The target is the ribosomal protein bS18-alanine N-acetyltransferase, an enzyme that acetylates the first residue of a ribosomal protein. The binder is a minibinder of 93 residues folded into four helices. Every structure and every outcome described here is computed, not measured, so whether any of these designs really binds remains unknown.

Target sequence: MINKIVPLESQHHDDVWRIERAANTFPWAESMIRKEPNNIATNFVLLVDDILVGYCYGQLVAGEATLLNIAVDPNLQGKGYGKALLEGFIDILQQRNAEDIWLEVRASNARAYKLYEAAGFNEINRREGYYPSENGREDALIMTYLVM

Starting design: SEERFEELFERFLERDPSLLEMLWERFVERVEEILEGNGELTPETIRQLARAILKFEFQVAVQFWEFVMYEGDAEENQEELDIIEDFLAELAQ

The predicted pose of the binder on its target:
């Protein structure tokens, strides 16, 4: 099995949009998925044997990085691809001299929280009512990774 | 519109007071570390202070961008998102 992390480009947008709609109850708008990257964007896809299995959107400025959105195709989950994508994102940002990486995760998403924690992220704050949910709003947990 | 942008920013400030306080405290601690180093204002000290200010501005702007993404309809707020994104891109220069 050959995992490859490459820049997210326009040829990937159809697959990314399909996964975004399938993986997220409250997906980003299609226009945000298809937006051309600016000079601070750090967007990547994970290819496994040339199949796009997941993606991430991020930003990097002055050593400060943010993981804005990450997803794996629901039909391909449970195979370690989320971990591979996250580790690849961190590795690329380290190569680009990121000093820390920030993310937010739904308080109820224990599986993602454990994935981030196992990768070296630490919880530093909670944003009350940050995310929309079916029953109103849900808190976000803010986690950071110190790049060494 | 300017009025909508200001309304969103005011709601952002009110929604996340503990987050904004944390970002401010991180910034102040960094400034205190820089000023406690040799105790003189050198070109290097001024450069370090400018970088700390830049990091603080970026952190607040990214958090505001994310707030606007999830507050109501992101397509309805596209003008406001574009303004924040342009600001973020300018900070990188």

In the predicted complex, helix 3 of the binder does most of the work. Its Trp65 and Met69 rest against the target's Trp28 and Met32, its Lys55 pairs with the target's Glu64 and Glu99, and its Tyr70 lies over the target's Tyr130, Tyr131 and Pro132. Helix 2 covers the target's Trp102 with Met22, Leu23 and Arg26. At one edge, Asp82 and Glu85 on helix 4 form salt bridges with the target's Lys35. At the other, Asp16, in the loop before helix 2, pairs with the target's Arg127. Each round below makes one or more substitutions in the running best and compares the result with it.

## Round 1: position 59

The substitution is Gln59→Arg, in the middle of helix 3. It is predicted to be helpful, and the new design becomes the running best. Gln59 hydrogen-bonds to the target's Glu64. Arg59 forms a salt bridge with that same acid, adds hydrogen bonds to the target's Thr66 and the backbone of its Ala65, and rests against its Trp102. The likely reason is charge: a positive side chain suits an acid better than a neutral amide does.

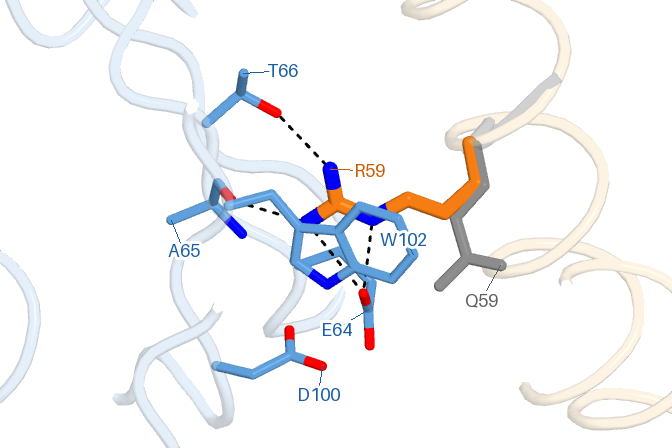
Gln59→Arg beside the target's Glu64, Ala65, Thr66, Asp100 and Trp102, with the old side chain gray, the new one orange and the target's residues blue. Dashes in these pictures mark polar contacts in a single prediction; some don't hold up in repeat predictions, and the text doesn't count them.

## Round 2: positions 67 and 92

This round pairs Phe67→Ile on helix 3 with Ala92→Met near the end of helix 4. Together they are predicted to be strongly harmful, and the running best stays. Yet both new side chains gain contact: Ile67 with the target's Arg127 and Tyr130, Met92 with its Asn39, Ile40 and Val61. Elsewhere, the binder's Gln63 loses its hydrogen bond to the target's Glu104. These contacts do not explain so large a drop, nor show which substitution is at fault.

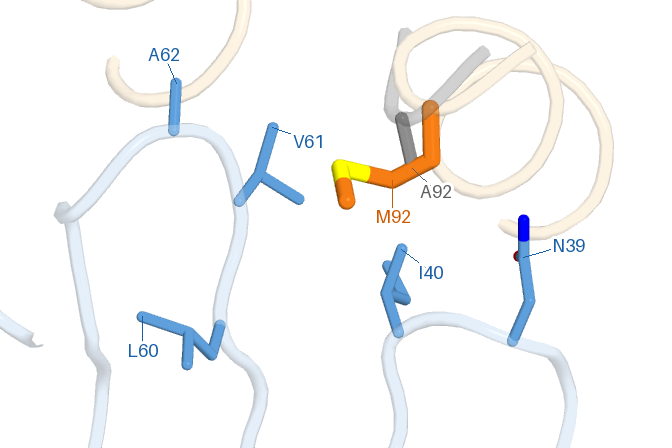
Ala92→Met near the target's Asn39, Ile40, Leu60, Val61 and Ala62.

## Round 3: positions 65 and 78

Trp65→Phe on helix 3 comes with Gln78→Trp at the start of helix 4. The pair is predicted to be harmless, and the running best is kept. Trp65 lies against the target's Trp28, Met32 and Leu68, while Phe65 keeps only slight contact with Met32. Trp78, in turn, settles against the target's Ser31, Met32 and Lys35, which Gln78 hardly reaches. Perhaps the large aromatic ring gained at 78 offsets the smaller one at 65.

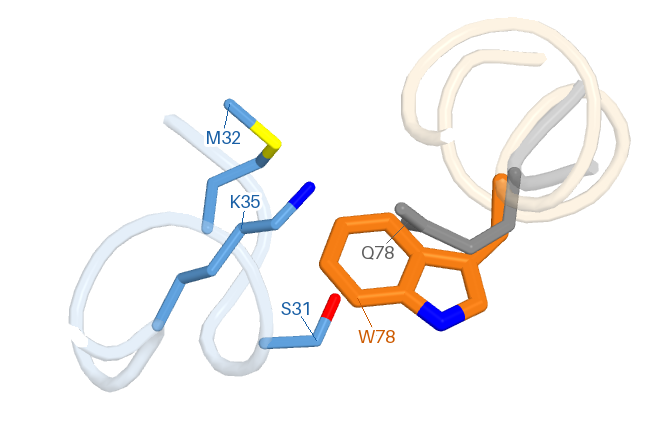
Gln78→Trp beside the target's Ser31, Met32 and Lys35.

## Round 4: positions 69 and 78

The substitutions are Met69→Val on helix 3 and Gln78→Ser on helix 4, and they too are predicted to be harmless. The running best does not change. Met69 touches the target's Trp28 and Met32; the shorter Val69 keeps only Met32. Ser78 makes no lasting contact, but Gln78 had little to lose. The binder's Glu75 gains a hydrogen bond to the target's Ser31, which may help to balance the account.

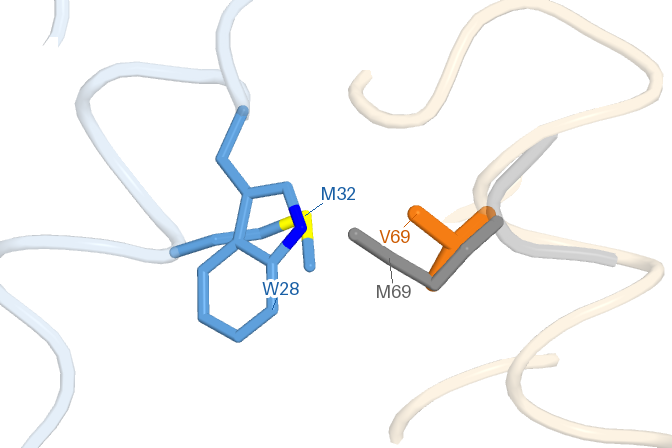
Met69→Val beside the target's Trp28 and Met32.

## Round 5: positions 63 and 66

Gln63→Trp and Glu66→Tyr sit close together on helix 3. The combination is predicted to be harmful and is set aside. Gln63 hydrogen-bonds to the target's Glu104 and Arg127; Trp63 instead lies against Trp102, Glu104 and Ile142. Glu66 has a salt bridge with the target's Arg127, which Tyr66 gives up while gaining hydrogen bonds to the backbone of Leu67 and, through its own backbone, to Tyr130. One plausible reason is polarity, since the largely nonpolar Trp63 replaces an amide between two charged residues.

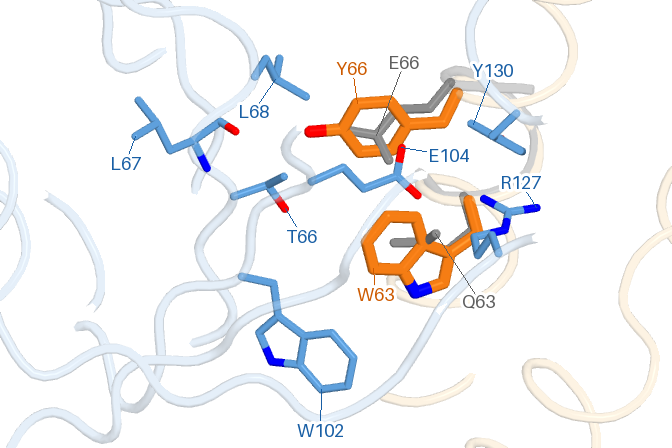
Gln63→Trp and Glu66→Tyr among the target's Thr66, Leu67, Leu68, Trp102, Glu104, Arg127 and Tyr130.

## Round 6: positions 22, 85 and 89

Three substitutions arrive together: Met22→Phe on helix 2, and Glu85→Val and Ala89→Ser on helix 4. The set is predicted to be strongly harmful, so the running best stands. Phe22 touches the same target residues as Met22: Trp102, Ile124 and Asn125. Ser89 keeps the backbone hydrogen bond to the target's Asn39 and adds side-chain ones to Asn38 and Asn39. Val85, however, loses the salt bridge with Lys35. That lost charge may contribute, though the round cannot isolate it.

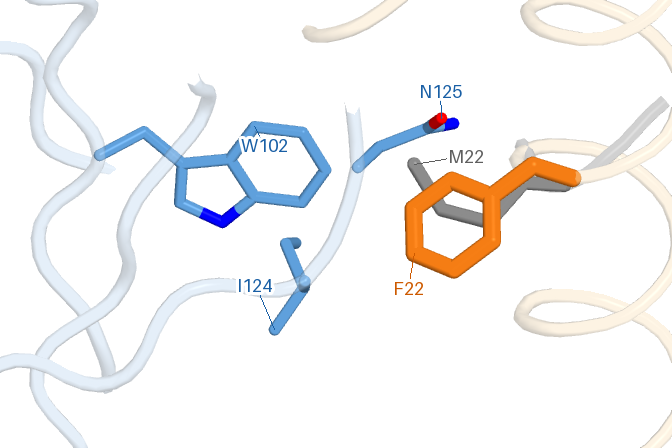
Met22→Phe against the target's Trp102, Ile124 and Asn125.

## Round 7: position 67

Phe67→Tyr, on helix 3, is tried alone. It is predicted to be harmless, and the running best remains. Both side chains make only slight contact with the target's Arg127 and Tyr130. Around them, Arg15 gains a hydrogen bond to the backbone of the target's Glu128 and Glu71 meets Tyr130, while Glu66 loses its salt bridge with Arg127 and Tyr70 its contact with Pro132. The two rings are similar in size, which may be why little changes.

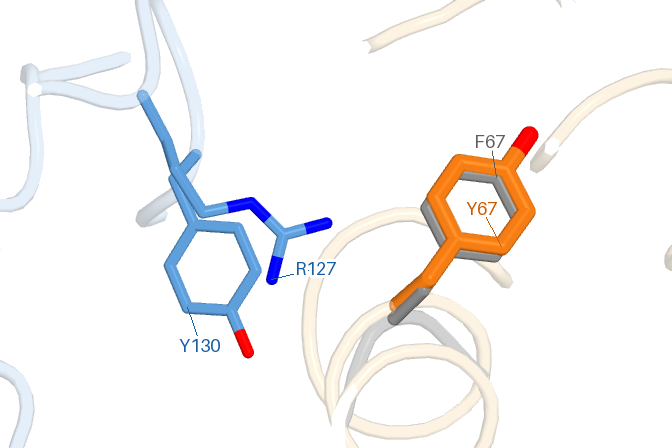
Phe67→Tyr near the target's Arg127 and Tyr130.

## Round 8: position 89

Ala89→Ser, part of an earlier set, now stands alone on helix 4. By itself it is predicted to be harmless, and it is not carried forward. The backbone hydrogen bond from residue 89 to the target's Asn39 survives, and the serine side chain adds another to the same residue. That extra bond brings no predicted gain. The result also suggests that Ser89 alone does not account for the drop in round 6.

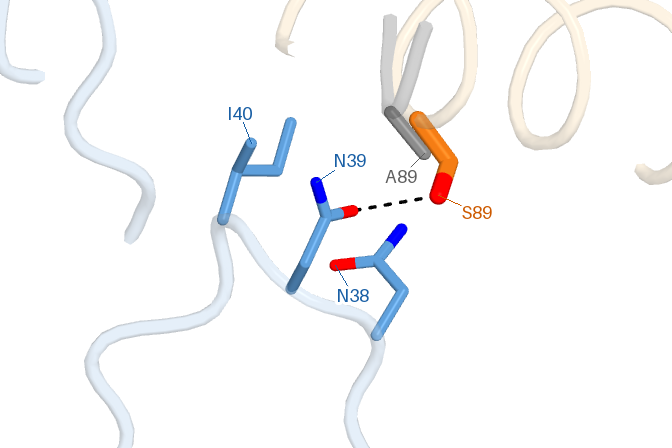
Ala89→Ser beside the target's Asn38, Asn39 and Ile40.

## Round 9: positions 22 and 23

Met22→Ser and Leu23→Met are neighbors on helix 2. The pair is predicted to be harmful, leaving the running best as it was. Met22 rests against the target's Trp102, Ile124 and Asn125, but Ser22 retains only a faint touch on Asn125. Met23 also has less contact with Trp102 than Leu23 does. A probable reason is that serine is too small and polar to replace methionine on this largely nonpolar surface.

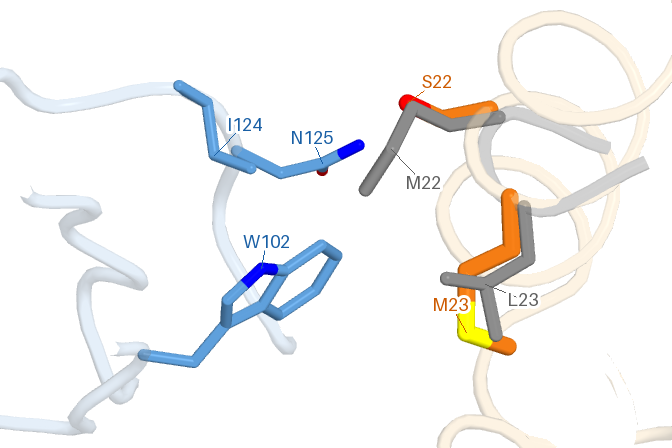
Met22→Ser and Leu23→Met near the target's Trp102, Ile124 and Asn125.

## Round 10: positions 59 and 67

Arg59→Ser is combined with Phe67→Asp, both on helix 3. They are predicted to be strongly harmful and are dropped. Ser59 loses everything Arg59 provides: the salt bridge with the target's Glu64, the hydrogen bonds at Ala65 and Thr66, and the contact with Trp102. Asp67 gains a salt bridge with Arg127, but Glu66 loses its own with that residue. The short, uncharged serine probably cannot stand in for arginine, although the share due to Asp67 is unknown.

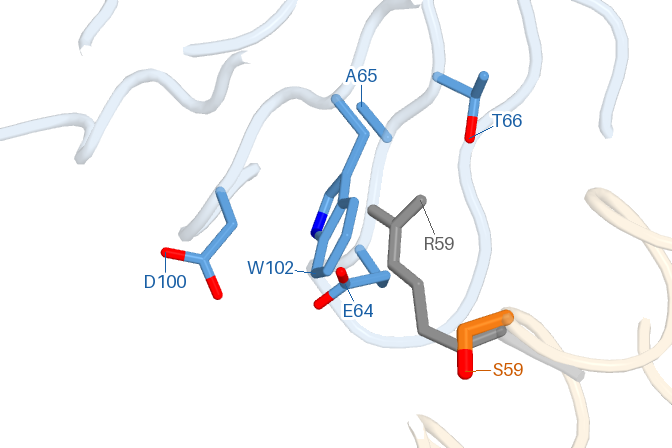
Arg59→Ser beside the target's Glu64, Ala65, Thr66, Asp100 and Trp102.

## Round 11: positions 18, 65 and 66

Ser18→Asp on helix 2 joins Trp65→Val and Glu66→Phe on helix 3. The trio is predicted to be harmful, and the running best is retained. Val65 makes no lasting contact where Trp65 covers the target's Trp28, Met32 and Leu68. Phe66 touches Thr66, Leu68, Glu104 and Tyr130 but gives up the salt bridge with Arg127. Asp18 loses slight contacts, and Glu85 lets go of Lys35. Valine's small size is one likely cause among several possible ones.

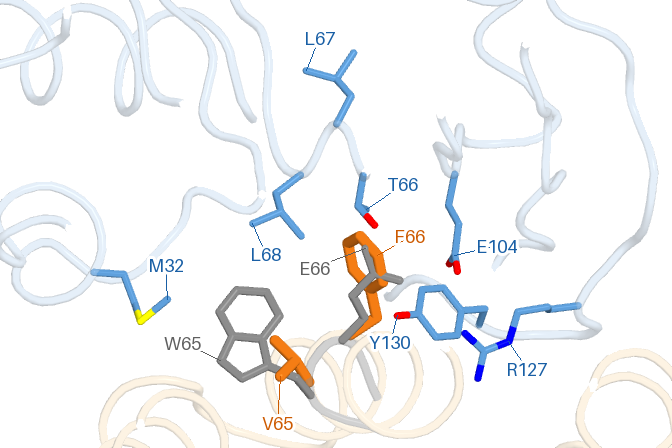
Trp65→Val and Glu66→Phe among the target's Met32, Thr66, Leu67, Leu68, Glu104, Arg127 and Tyr130.

## Round 12: positions 70 and 89

Here Tyr70→Trp on helix 3 accompanies Ala89→Trp on helix 4. Together they are predicted to be harmful, so neither is kept. Trp70 still lies against the target's Tyr130, Tyr131 and Pro132, and touches Trp28, but the hydrogen bonds to Trp28 and, from the backbone, to Arg137 disappear. Trp89 contacts Asn39 without the former backbone hydrogen bond. It may be that added aromatic bulk does not repay the lost polar contacts.

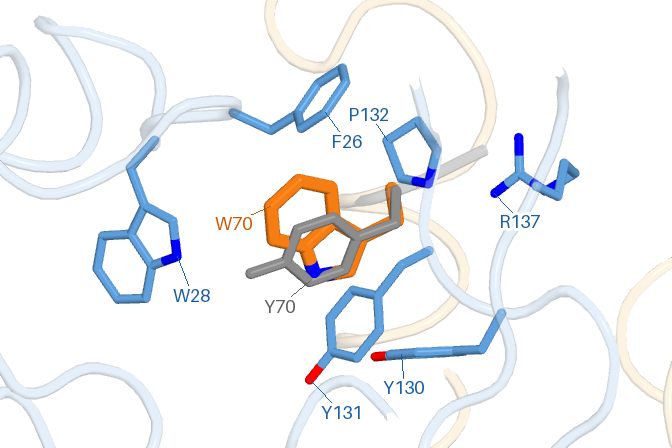
Tyr70→Trp among the target's Phe26, Trp28, Tyr130, Tyr131, Pro132 and Arg137.

## Round 13: position 18

Ser18→His is a single substitution at the start of helix 2. It is predicted to be harmless, with no change to the running best. Ser18 has only slight contact with the target's Asn125 and Arg126, and His18 keeps a little with Asn125. Farther away, Ala89 loses its backbone hydrogen bond to Asn39. With so little contact at position 18 to begin with, there is probably little to gain or lose.

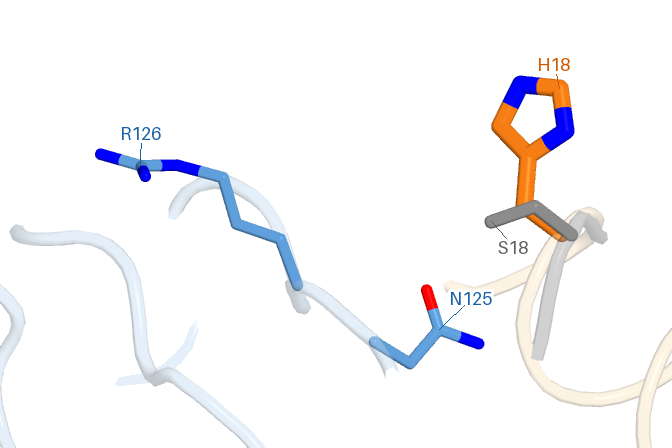
Ser18→His near the target's Asn125 and Arg126.

## Round 14: positions 19, 62 and 93

The substitutions are Leu19→Phe on helix 2, Val62→Ser on helix 3 and Gln93→Arg at the chain's end. As a set they are predicted to be harmless and are not adopted. Phe19 reaches the target's Trp102 as well as Arg127. Ser62 trades contact with Thr66 for a hydrogen bond to the target's Gln59, and Arg93 loses a weak touch on Asn39. Glu66 also loses its salt bridge with Arg127. Gains and losses may simply cancel.

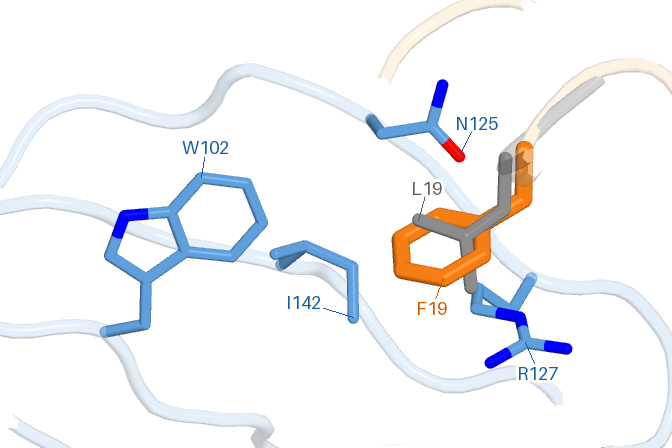
Leu19→Phe near the target's Trp102, Asn125, Arg127 and Ile142.

## Round 15: positions 51, 67 and 82

Arg51→Asn and Phe67→Leu on helix 3 come with Asp82→Gly on helix 4. The set is predicted to be harmless, and the running best holds. Asn51 loses the salt bridge with the target's Glu99 and the hydrogen bond to the backbone of Ala62. Gly82 loses the salt bridge with Lys35, while Leu67 touches as little as Phe67 did. Perhaps the remaining charges, Lys55 near Glu99 and Glu85 near Lys35, are enough.

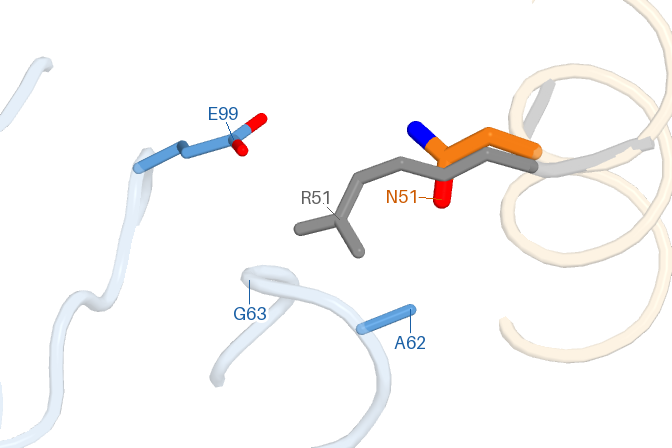
Arg51→Asn beside the target's Ala62, Gly63 and Glu99.

## Round 16: positions 16, 63 and 85

This round combines Asp16→Glu in the loop before helix 2, Gln63→His on helix 3 and Glu85→Asp on helix 4. The set is predicted to be helpful and becomes the running best. Glu16 forms a salt bridge with the target's Arg127, and Asp85 keeps the one with Lys35. His63 gives up Gln63's side-chain hydrogen bonds but lies against Trp102 and Arg127, with a backbone hydrogen bond to the latter. Being both aromatic and polar, histidine may suit this spot, though the credit cannot be divided.

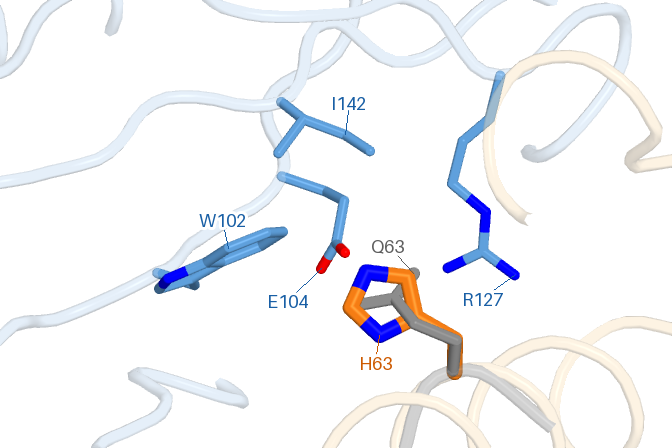
Gln63→His among the target's Trp102, Glu104, Arg127 and Ile142.

## Round 17: positions 70 and 88

Tyr70→Gln on helix 3 is paired with Leu88→Met on helix 4. The two are predicted to be helpful together, and both join the running best. Gln70 keeps its contact with the target's Tyr130 and the backbone hydrogen bond to Arg137, but leaves Tyr131 and Pro132. Met88 rests against the target's Gln59, and His63 gains a hydrogen bond to Arg127. The contacts explain the gain only in part, and neither substitution can claim it alone.

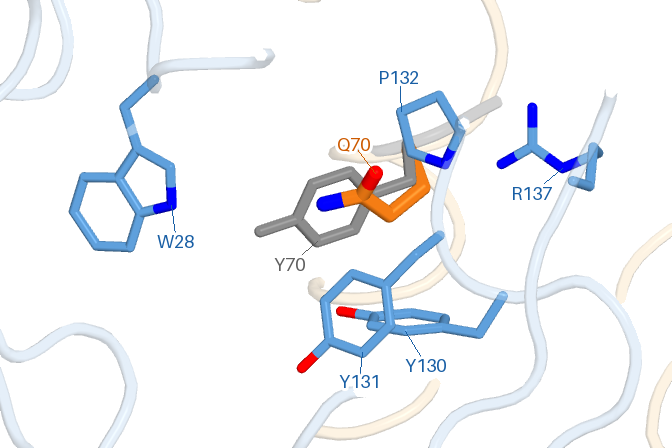
Tyr70→Gln among the target's Trp28, Tyr130, Tyr131, Pro132 and Arg137.

## Round 18: positions 16, 67 and 91

Glu16→Asp in the loop, Phe67→Trp on helix 3 and Leu91→Phe on helix 4 are made together. They are predicted to be harmful, and the running best is unchanged. Asp16 keeps the salt bridge with the target's Arg127, Trp67 has slight contact with Tyr130, and Phe91 gains Val61. But Ser18 loses its hydrogen bond to Asn125, and His63 loses both of its own to Arg127. Those lost polar contacts may matter, though no single substitution can be blamed.

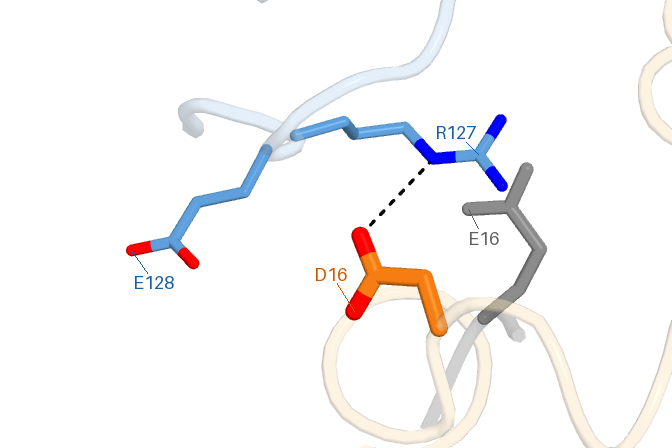
Glu16→Asp near the target's Arg127 and Glu128.

## The best design

The overall best is the design from round 17, predicted to be far better than the start. It carries Asp16→Glu, Gln59→Arg, Gln63→His, Tyr70→Gln, Glu85→Asp and Leu88→Met.

Best design: SEERFEELFERFLEREPSLLEMLWERFVERVEEILEGNGELTPETIRQLARAILKFEFRVAVHFWEFVMQEGDAEENQEELDIIDDFMAELAQ

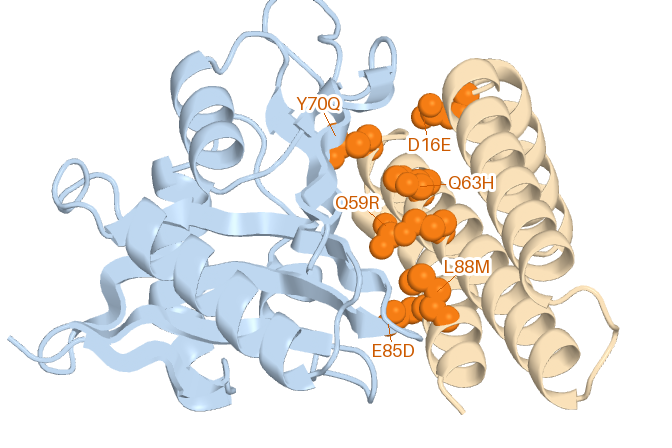
The whole complex, target pale blue and binder pale orange, with the side chains that differ from the start shown as orange spheres.

## What this target wants from a binder

The predictions most clearly favor a positive, long side chain at position 59, facing the target's Glu64. Arginine there is helpful on its own, and the round that removes it is strongly harmful.

On helix 2, they favor keeping Met22 against Trp102 and Ile124. Both rounds that replace it are harmful, although other substitutions share the blame. On helix 3, position 65 seems to want an aromatic side chain facing Trp28 and Met32: phenylalanine passes in company, while the round with valine does not.

Near Arg127, polar character looks valuable. Histidine at 63 belongs to a helpful set and tryptophan to a harmful one. Glu66 is best left alone, since both rounds with an aromatic there are harmful, yet its salt bridge also vanishes in harmless rounds. At position 70, glutamine appears in a helpful pair and tryptophan in a harmful one. An acid at 85, facing Lys35, is a sensible choice.

Other positions look forgiving. Position 67 accepts tyrosine, position 18 accepts histidine and position 89 accepts serine, each tested alone. Positions 51, 69, 78 and 82 also tolerate change, but only in combinations.

The broader caution is that more contact does not guarantee a better prediction. Bulk added at 89, 91 or 92 gains contacts in rounds that are harmful overall. The predictions favor matching charge and polarity first, and adding size only where the surface is nonpolar.